The starting design was a helical minibinder of 93 residues, set against a stress responsive protein from Bacteroidota, or possibly one domain of it.

Target: MIRHIVMFKLKQEYSAEEKAKYAAEIKEKLVMLPAKIPVIKKYEVGLDVLQTDRSYDIVLIAEFEDIKALDKYTVHPDHQEAVVLIRKHRNEIAVLDYKF

Starting design: SRQERLAEQLVDIRAEIDDLKDGMEQRRAVDPAAVRRIDELKPQLKRVIEQAKAAGMYYIADYFSDELPILKRELRRVIAQYGGEGYAAANSQ

Predicted complex (target, then binder):
């Protein structure tokens, strides 16, 4: 099994209201993916609640059977649509993939 | 579409390389035919990555480009761990 963890930090110039709006739009787009992408085993999207200087804004936690399944997710057209939306609003990204 | 075809090629080529490597790992032995096949597949993967870039699939192309050094390192580890001296010399190119 592969656990895929991604965190996004939204653009610094966004107001708190803009960050909340865009984070919700990104979450909505992401949570629709498990119904469209069969290789997704588990999929969770969370919004940060503490909003400290060290905080990221959005976390994605997903599980895949193996690297081939992760690759199929990565190249999937619906995932690419989500990437376009995320890249429009994000300033930073952090990624961790580990076997378990 | 062209983009869908290229995406499928990238996934399938990486999967074949991984399957061949995993087979040698499970048997704890180097298979010369598997190594030759992997050596054929790596240039094919690079070519399809370039085609993906040309088709505007930059995110996907970058994703697979980042994996190339890892695939080379993993193959070298398997050869070093389970291969004989003569085999390692033949694959030094």
């Amino acid at each position: 099994m592969i656990r895929h963890i991604v965190m996004f930090k939204l653009k610094q110039e966004y107001s708190a209201e803009e960050k909340a709006k865009y984070a919700a739009e990104i979450k909505e787009k992401l949570v629709m993916l498990p119904a469209k992408i069969p290789v997704i085993k588990k999929y969770e999207v969370g919004l940060d609640v503490l909003q400290t200087d060290r905080s990221y804004d959005i976390v994605l936690i997903a599980e895949f059977e193996d690297i081939k399944a992760l690759d199929k997710y990565t190249v999937h057209p619906d995932h690419q649509e989500a990437v376009v939306l995320i890249r429009k609003h994000r300033n930073e990204i952090a990624v961790l993939d580990y076997k378990f | 579409s062209r983009q869908e075809r290229l995406a499928e090629q990238l996934v399938d080529i990486r999967a074949e390389i991984d399957d061949l490597k995993d087979g040698m790992e499970q048997r704890r032995a180097v298979d010369p035919a598997a190594v030759r096949r992997i050596d054929e597949l790596k240039p094919q993967l690079k070519r399809v990555i370039e085609q993906a870039k040309a088709a505007g699939m930059y995110y996907i192309a970058d994703y697979f480009s980042d994996e190339l050094p890892i695939l080379k390192r993993e193959l070298r580890r398997v050869i070093a761990q389970y291969g004989g001296e003569g085999y390692a010399a033949a694959n030094s190119q």

The binder rested its first and third helices on a helical patch of the target. From helix 1, A7 touched target V75, V11 lay against target K68, D71, K72 and V75, A15 met target K68, and R14 formed a salt bridge with target D71. From helix 3, Y59 covered target H79 and V83, I60 met target V75 and Q80, and F64 lay over target D71 and V75. Binder Y63 leaned on target T74 and hydrogen-bonded to target D71.

Every structure and every change in binding described here came from computation, with nothing measured. Each mutant was built on the current lead and compared with it, and all replacements were in the binder.

## Mutant 1

Y59I+F64R was a far poorer predicted binder and could not be placed reliably on the target. Both replacements removed aromatic rings from helix 3, one covering target H79 and V83, the other target D71 and V75. Arginine might seem a good partner for D71, but it may have suited the greasy V75 badly.

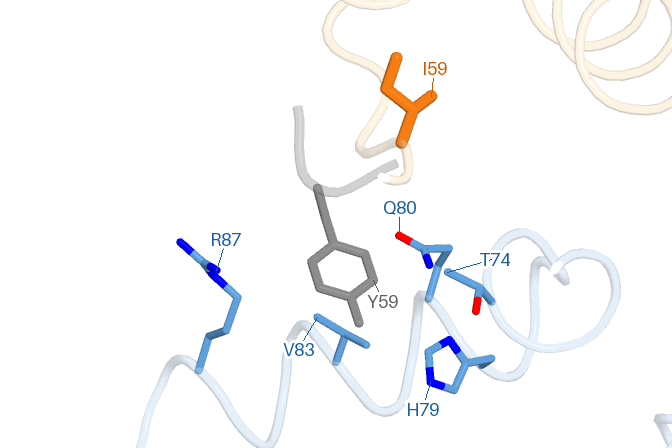
Y59I, overlaid on the earlier pose near target H79 and V83, with the old side chain gray, the new one orange and target residues blue. In every panel, a dashed line is a polar contact in that particular model; a bond that most other predictions lack is treated as absent in the text.

## Mutant 2

R14V+Y59H+I60M+Y63N came out far behind in the prediction, with no trustworthy binding mode. Valine could not reproduce R14's salt bridge to target D71, and asparagine was probably too short to inherit Y63's hydrogen bond to the same residue. Contacts with target V75 and V83 were also at stake, so the blame could not be narrowed.

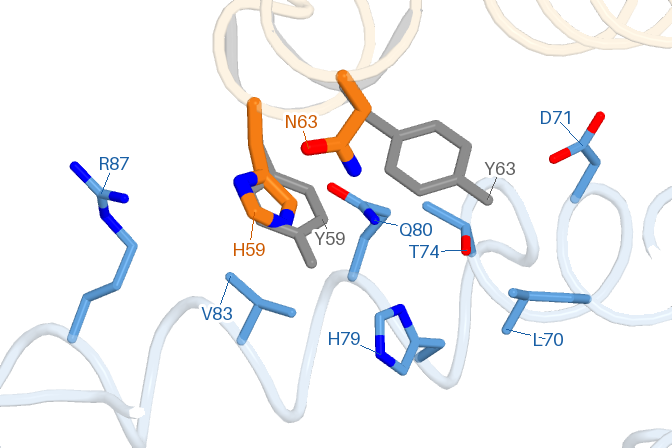
Y59H and Y63N, overlaid on the earlier pose near target D71, T74, H79 and V83.

## Mutant 3

With D18Q+Q26S, predicted affinity increased, and this became the current lead. In helix 1, D18 had only grazed target I67, whereas Q18 settled against it. A longer, uncharged side chain plausibly made a better neighbour for isoleucine. Position 26 had no lasting target contact before or after, though a contribution from it could not be excluded.

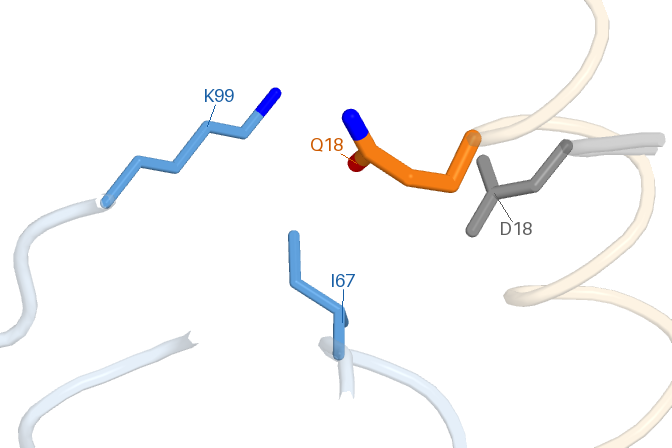
D18Q with target I67 and K99.

## Mutant 4

R14Y+Q18D+I60V+Y63F was predicted to bind much more weakly, and its placement was uncertain. In the current lead, Y63 hydrogen-bonded to target D71 and T74. Phenylalanine kept the ring but lacked the hydroxyl. The mutant also gave up the charge that paired with target D71, reversed the change beside target I67, and shortened the side chain facing target V75.

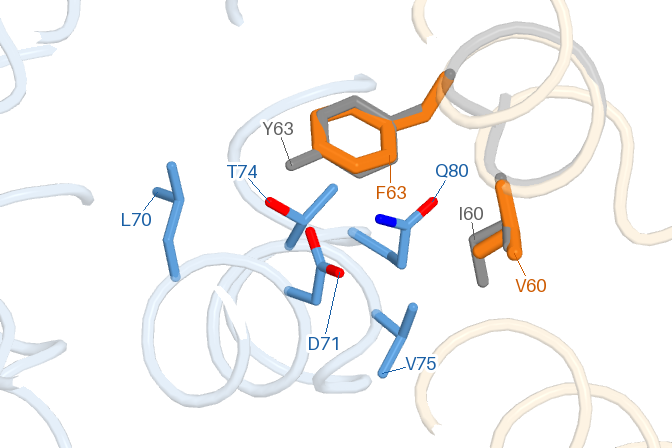
Y63F and I60V, overlaid on the earlier pose near target D71, T74, V75 and Q80.

## Mutant 5

D12Y+Y59P was predicted to be damaging. Binder D12 had formed a salt bridge with target K68, which tyrosine reduced to simple contact, and binder V11 lost touch with that lysine. Y59 had spanned target H79, Q80 and V83, while proline reached only V83. Either loss could have mattered, and proline may also have strained helix 3.

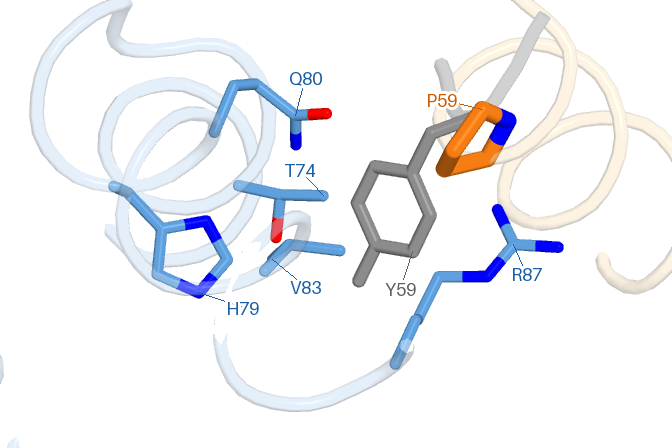
Y59P with target H79, Q80 and V83.

## Mutant 6

Y59L+Y87H left predicted binding about level, so the current lead stayed. Leucine exchanged the tyrosine's contacts with target H79, Q80 and V83 for one with target R87. The binder's own position 87, in helix 4, made no steady target contact with either side chain. Apparently position 59 did not have to be aromatic.

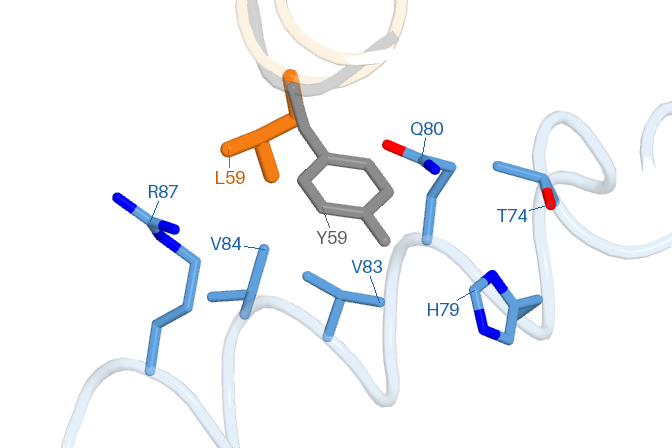
Y59L with target H79, Q80, V83 and R87.

## Mutant 7

Predicted affinity decreased sharply with R14N+Q18K+I60N+Y63R, which yielded no dependable complex. Asparagine removed the positive charge facing target D71 and put an amide where I60 had met target V75. Lysine brought a charge next to target I67. Arginine at 63 could in principle have paired with target D71, but it did not rescue this combination.

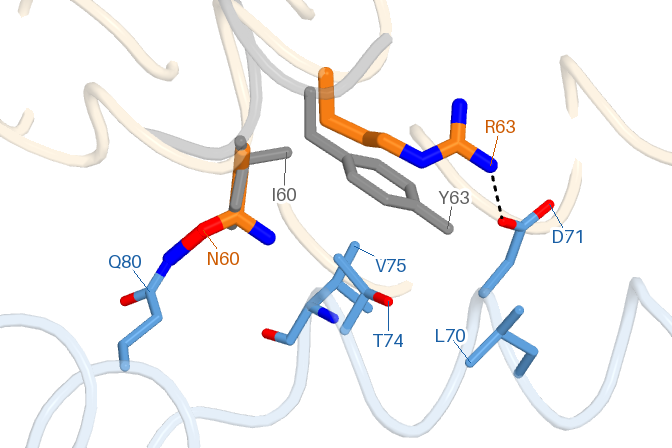
Y63R and I60N with target D71, T74, V75 and Q80.

## Mutant 8

A15D+F64N fell far behind in the prediction, with no convincing fit to the target. A15 had sat against target K68, and F64 against target D71 and V75. Aspartate beside lysine looks attractive, but that spot may have had room only for a small residue. Alternatively, asparagine may have left V75 poorly covered.

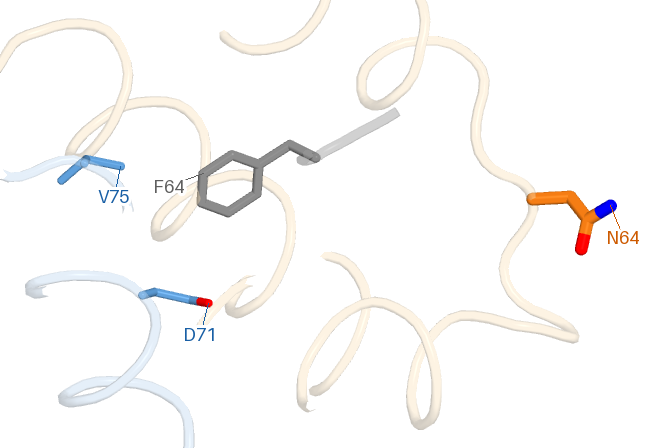
F64N, overlaid on the earlier pose near target D71 and V75.

## Mutant 9

Y59P+E85N was a poorer predicted binder. Where tyrosine had lain against target H79, Q80 and V83, proline merely brushed Q80 and V83. Binder position 85, in helix 4, had no regular target contact either way. Proline had now appeared in two setbacks with different companions, which made it the likely cause.

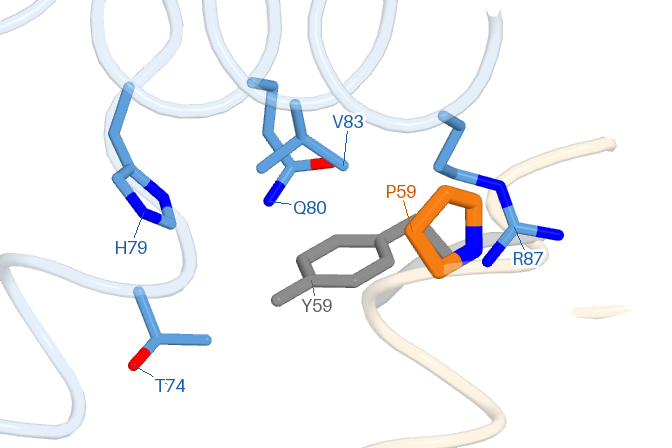
Y59P beside target H79, Q80, V83 and R87.

## Mutant 10

R14N+Y63L was predicted to be severely damaging, and no reliable arrangement emerged. R14 had touched target I67 and paired with target D71, while Y63 had hydrogen-bonded to target D71 and T74. Neither new side chain could supply the charge or the hydroxyl. This pointed to the polar contacts around D71, without showing which mattered more.

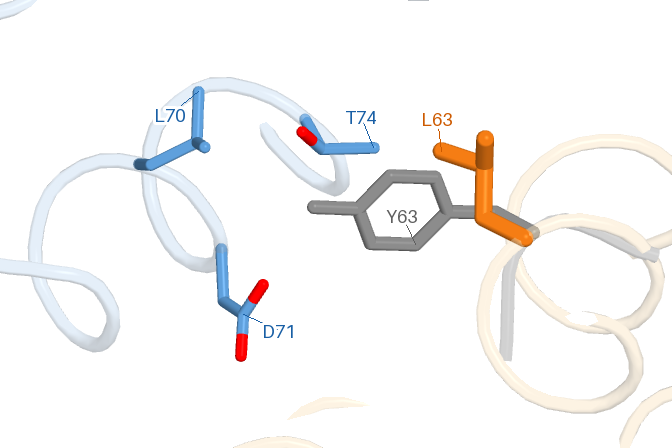
Y63L, overlaid on the earlier pose near target L70, D71 and T74.

## Mutant 11

D22E+Y59F+I60H+F64Y came out well behind in the prediction, by a wide margin and without a credible position on the target. Binder D22 had made no steady contact, and Y59F only removed a hydroxyl. I60 and F64, however, had both lain against target V75. Adding polar groups at both positions may have spoiled that hydrophobic contact.

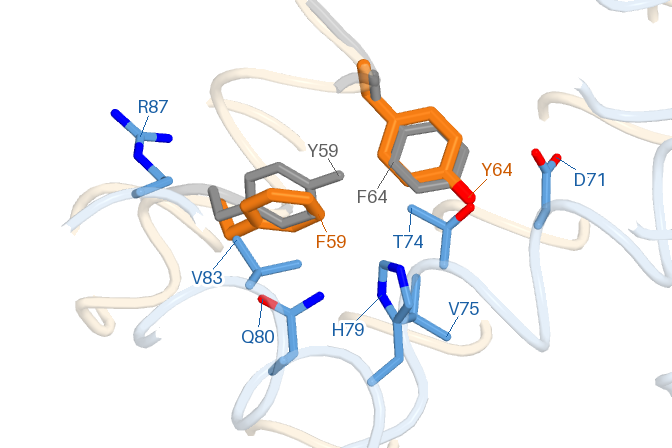
Y59F and F64Y, overlaid on the earlier pose near target D71, V75, H79 and V83.

## Mutant 12

R14F+A15E+Y59F+I60M was predicted to bind far more weakly and could not be positioned with confidence. Binder Y63 remained, but the salt bridge from R14 to target D71 was no longer possible. Glutamate may have crowded target K68 where alanine had fitted. Changes facing target V75 and V83 further obscured the cause.

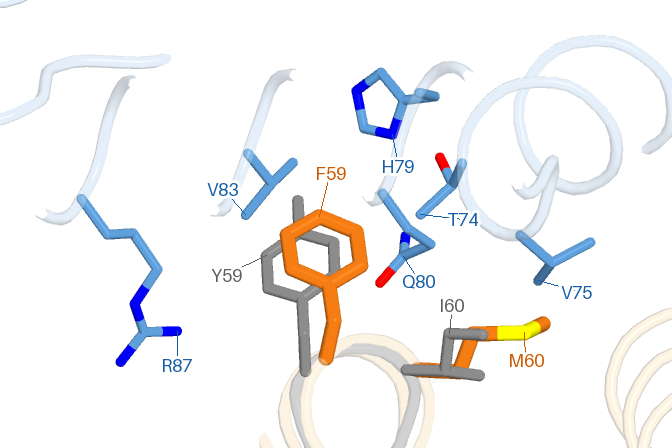
Y59F and I60M, overlaid on the earlier pose near target V75, H79, Q80 and V83.

## Mutant 13

K21M+Y59L+D62E+I70G was a better predicted binder and took over as the current lead. L59 lay against target V83 and R87, giving up tyrosine's contacts with target H79 and Q80. Binder D62 had lacked a steady partner, but E62, one methylene longer, formed a salt bridge with target R87. Binder positions 21 and 70 made no lasting target contacts. Since Y59L had appeared in a neutral mutant, the new bridge was a plausible source of the gain, though it was never tested alone.

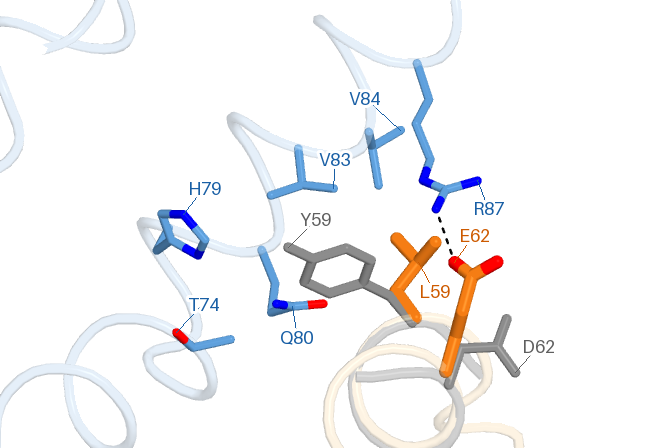
Y59L and D62E with target V83, V84 and R87.

## Mutant 14

With A7K+D12E+L59I+F64H, predicted affinity dropped steeply and the binding mode became uncertain. A7 and F64 had both touched target V75, which would now have faced a long charged side chain and a polar ring. The other replacements looked milder, although they could have disturbed D12's bridge to target K68 and L59's fit against target V83 and R87.

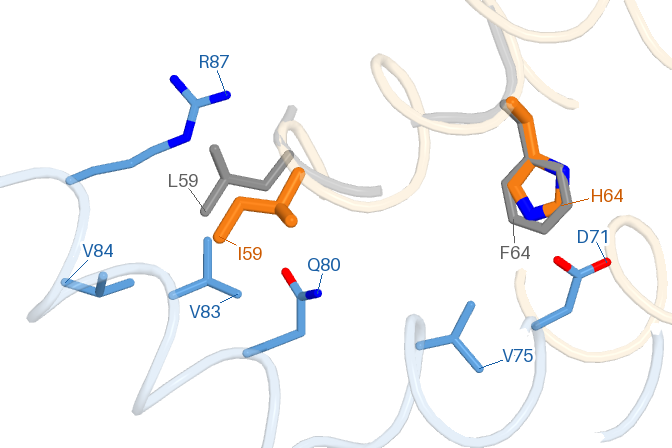
L59I and F64H, overlaid on the earlier pose near target D71, V75, V83 and R87.

## Mutant 15

R14K+I60L+F64Y+E67A came out behind in the prediction. K14 kept the salt bridge to target D71 but no longer touched target I67. L60 retained target V75 and Q80 and added T74. Y64 held target V75 but lost D71, and the unchanged Y63 lost its hydrogen bond to D71. Binder position 67 had no steady contact. Even these conservative replacements seem to have loosened the arrangement around D71.

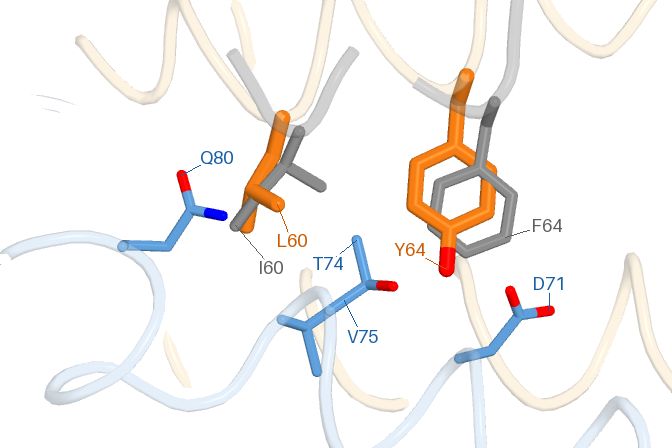
I60L and F64Y with target D71, T74, V75 and Q80.

## Mutant 16

Q44R+E67A was predicted to be advantageous and became the current lead. Neither binder position, 44 in helix 2 or 67 in helix 3, touched the target consistently before or after, and binder R14 even lost contact with target I67. The contacts therefore did not explain the gain. Making the binder less negative near target D71 might have helped, but E67A had also been part of the preceding, poorer mutant.

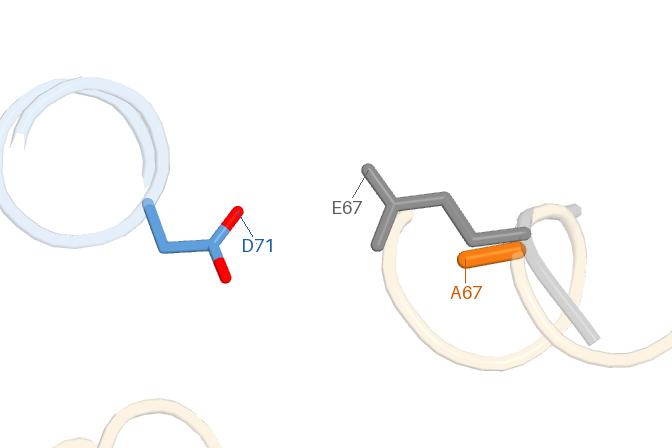
E67A with target D71.

## Mutant 17

A7F+R14E+E62D+Y63F was a much poorer predicted binder, lacking any dependable placement. R14E turned the partner of target D71 into a like charge, and Y63F removed the hydroxyl that served target D71 and T74. E62D shortened the reach toward target R87, while A7F added bulk against target V75. Any of these could have contributed.

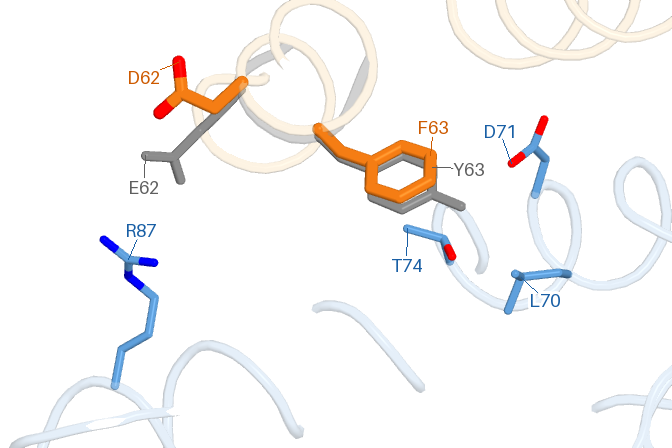
Y63F and E62D, overlaid on the earlier pose near target D71, T74 and R87.

## Mutant 18

For R14N+Y63V, predicted affinity decreased greatly, and the complex could not be modelled with confidence. As in mutant 10, both the salt bridge to target D71 and the hydroxyl bonded to target D71 and T74 were removed. Valine served no better than leucine, consistent with a need for polar contacts that neither could make.

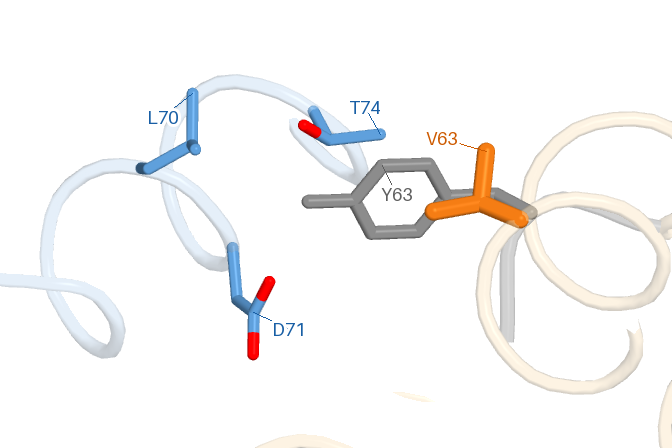
Y63V, overlaid on the earlier pose near target L70, D71 and T74.

## The resulting design

The best design overall was mutant 16, which carried D18Q+Q26S, K21M+Y59L+D62E+I70G and Q44R+E67A. It was predicted to bind far more tightly than the starting design, with a confidently modelled interface. In that model, binder D22 also formed a salt bridge with K99, on a strand of the target.

Final design: SRQERLAEQLVDIRAEIQDLMDGMESRRAVDPAAVRRIDELKPRLKRVIEQAKAAGMYLIAEYFSDALPGLKRELRRVIAQYGGEGYAAANSQ

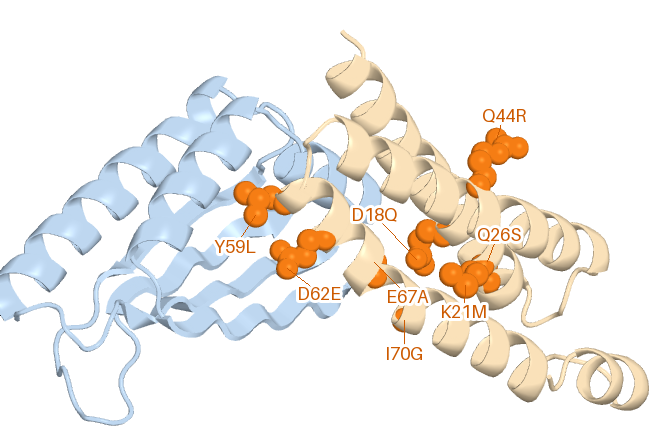
The whole final complex, with the target pale blue, the binder pale orange and side chains that differ from the start as orange spheres.

## What this target wants

The predictions favored a binder that met target D71 with a positive charge and a hydrogen-bonding ring, here R14 and Y63. Every mutant without a positive residue at 14 fared far worse, although Y63 was only ever replaced together with R14, so their separate contributions remained unknown.

Beside that polar centre, the predictions favored hydrophobic cover for target V75, supplied by binder A7, V11, I60 and F64. Mutants with polar groups at 60 or 64, or larger residues in place of A7 or A15, all lost ground, though always alongside other replacements. Position 59, facing target V83, accepted tyrosine or leucine, while both proline mutants fell behind.

At the edges, the favored design offered an uncharged Q18 to target I67 and acidic side chains to the target's basic ones: D12 to K68, D22 to K99 and E62 to R87. On this computed evidence, the approach to favor is to preserve the contacts around target D71 and V75, avoid an acid at 14 or a proline at 59, and seek gains around the rim.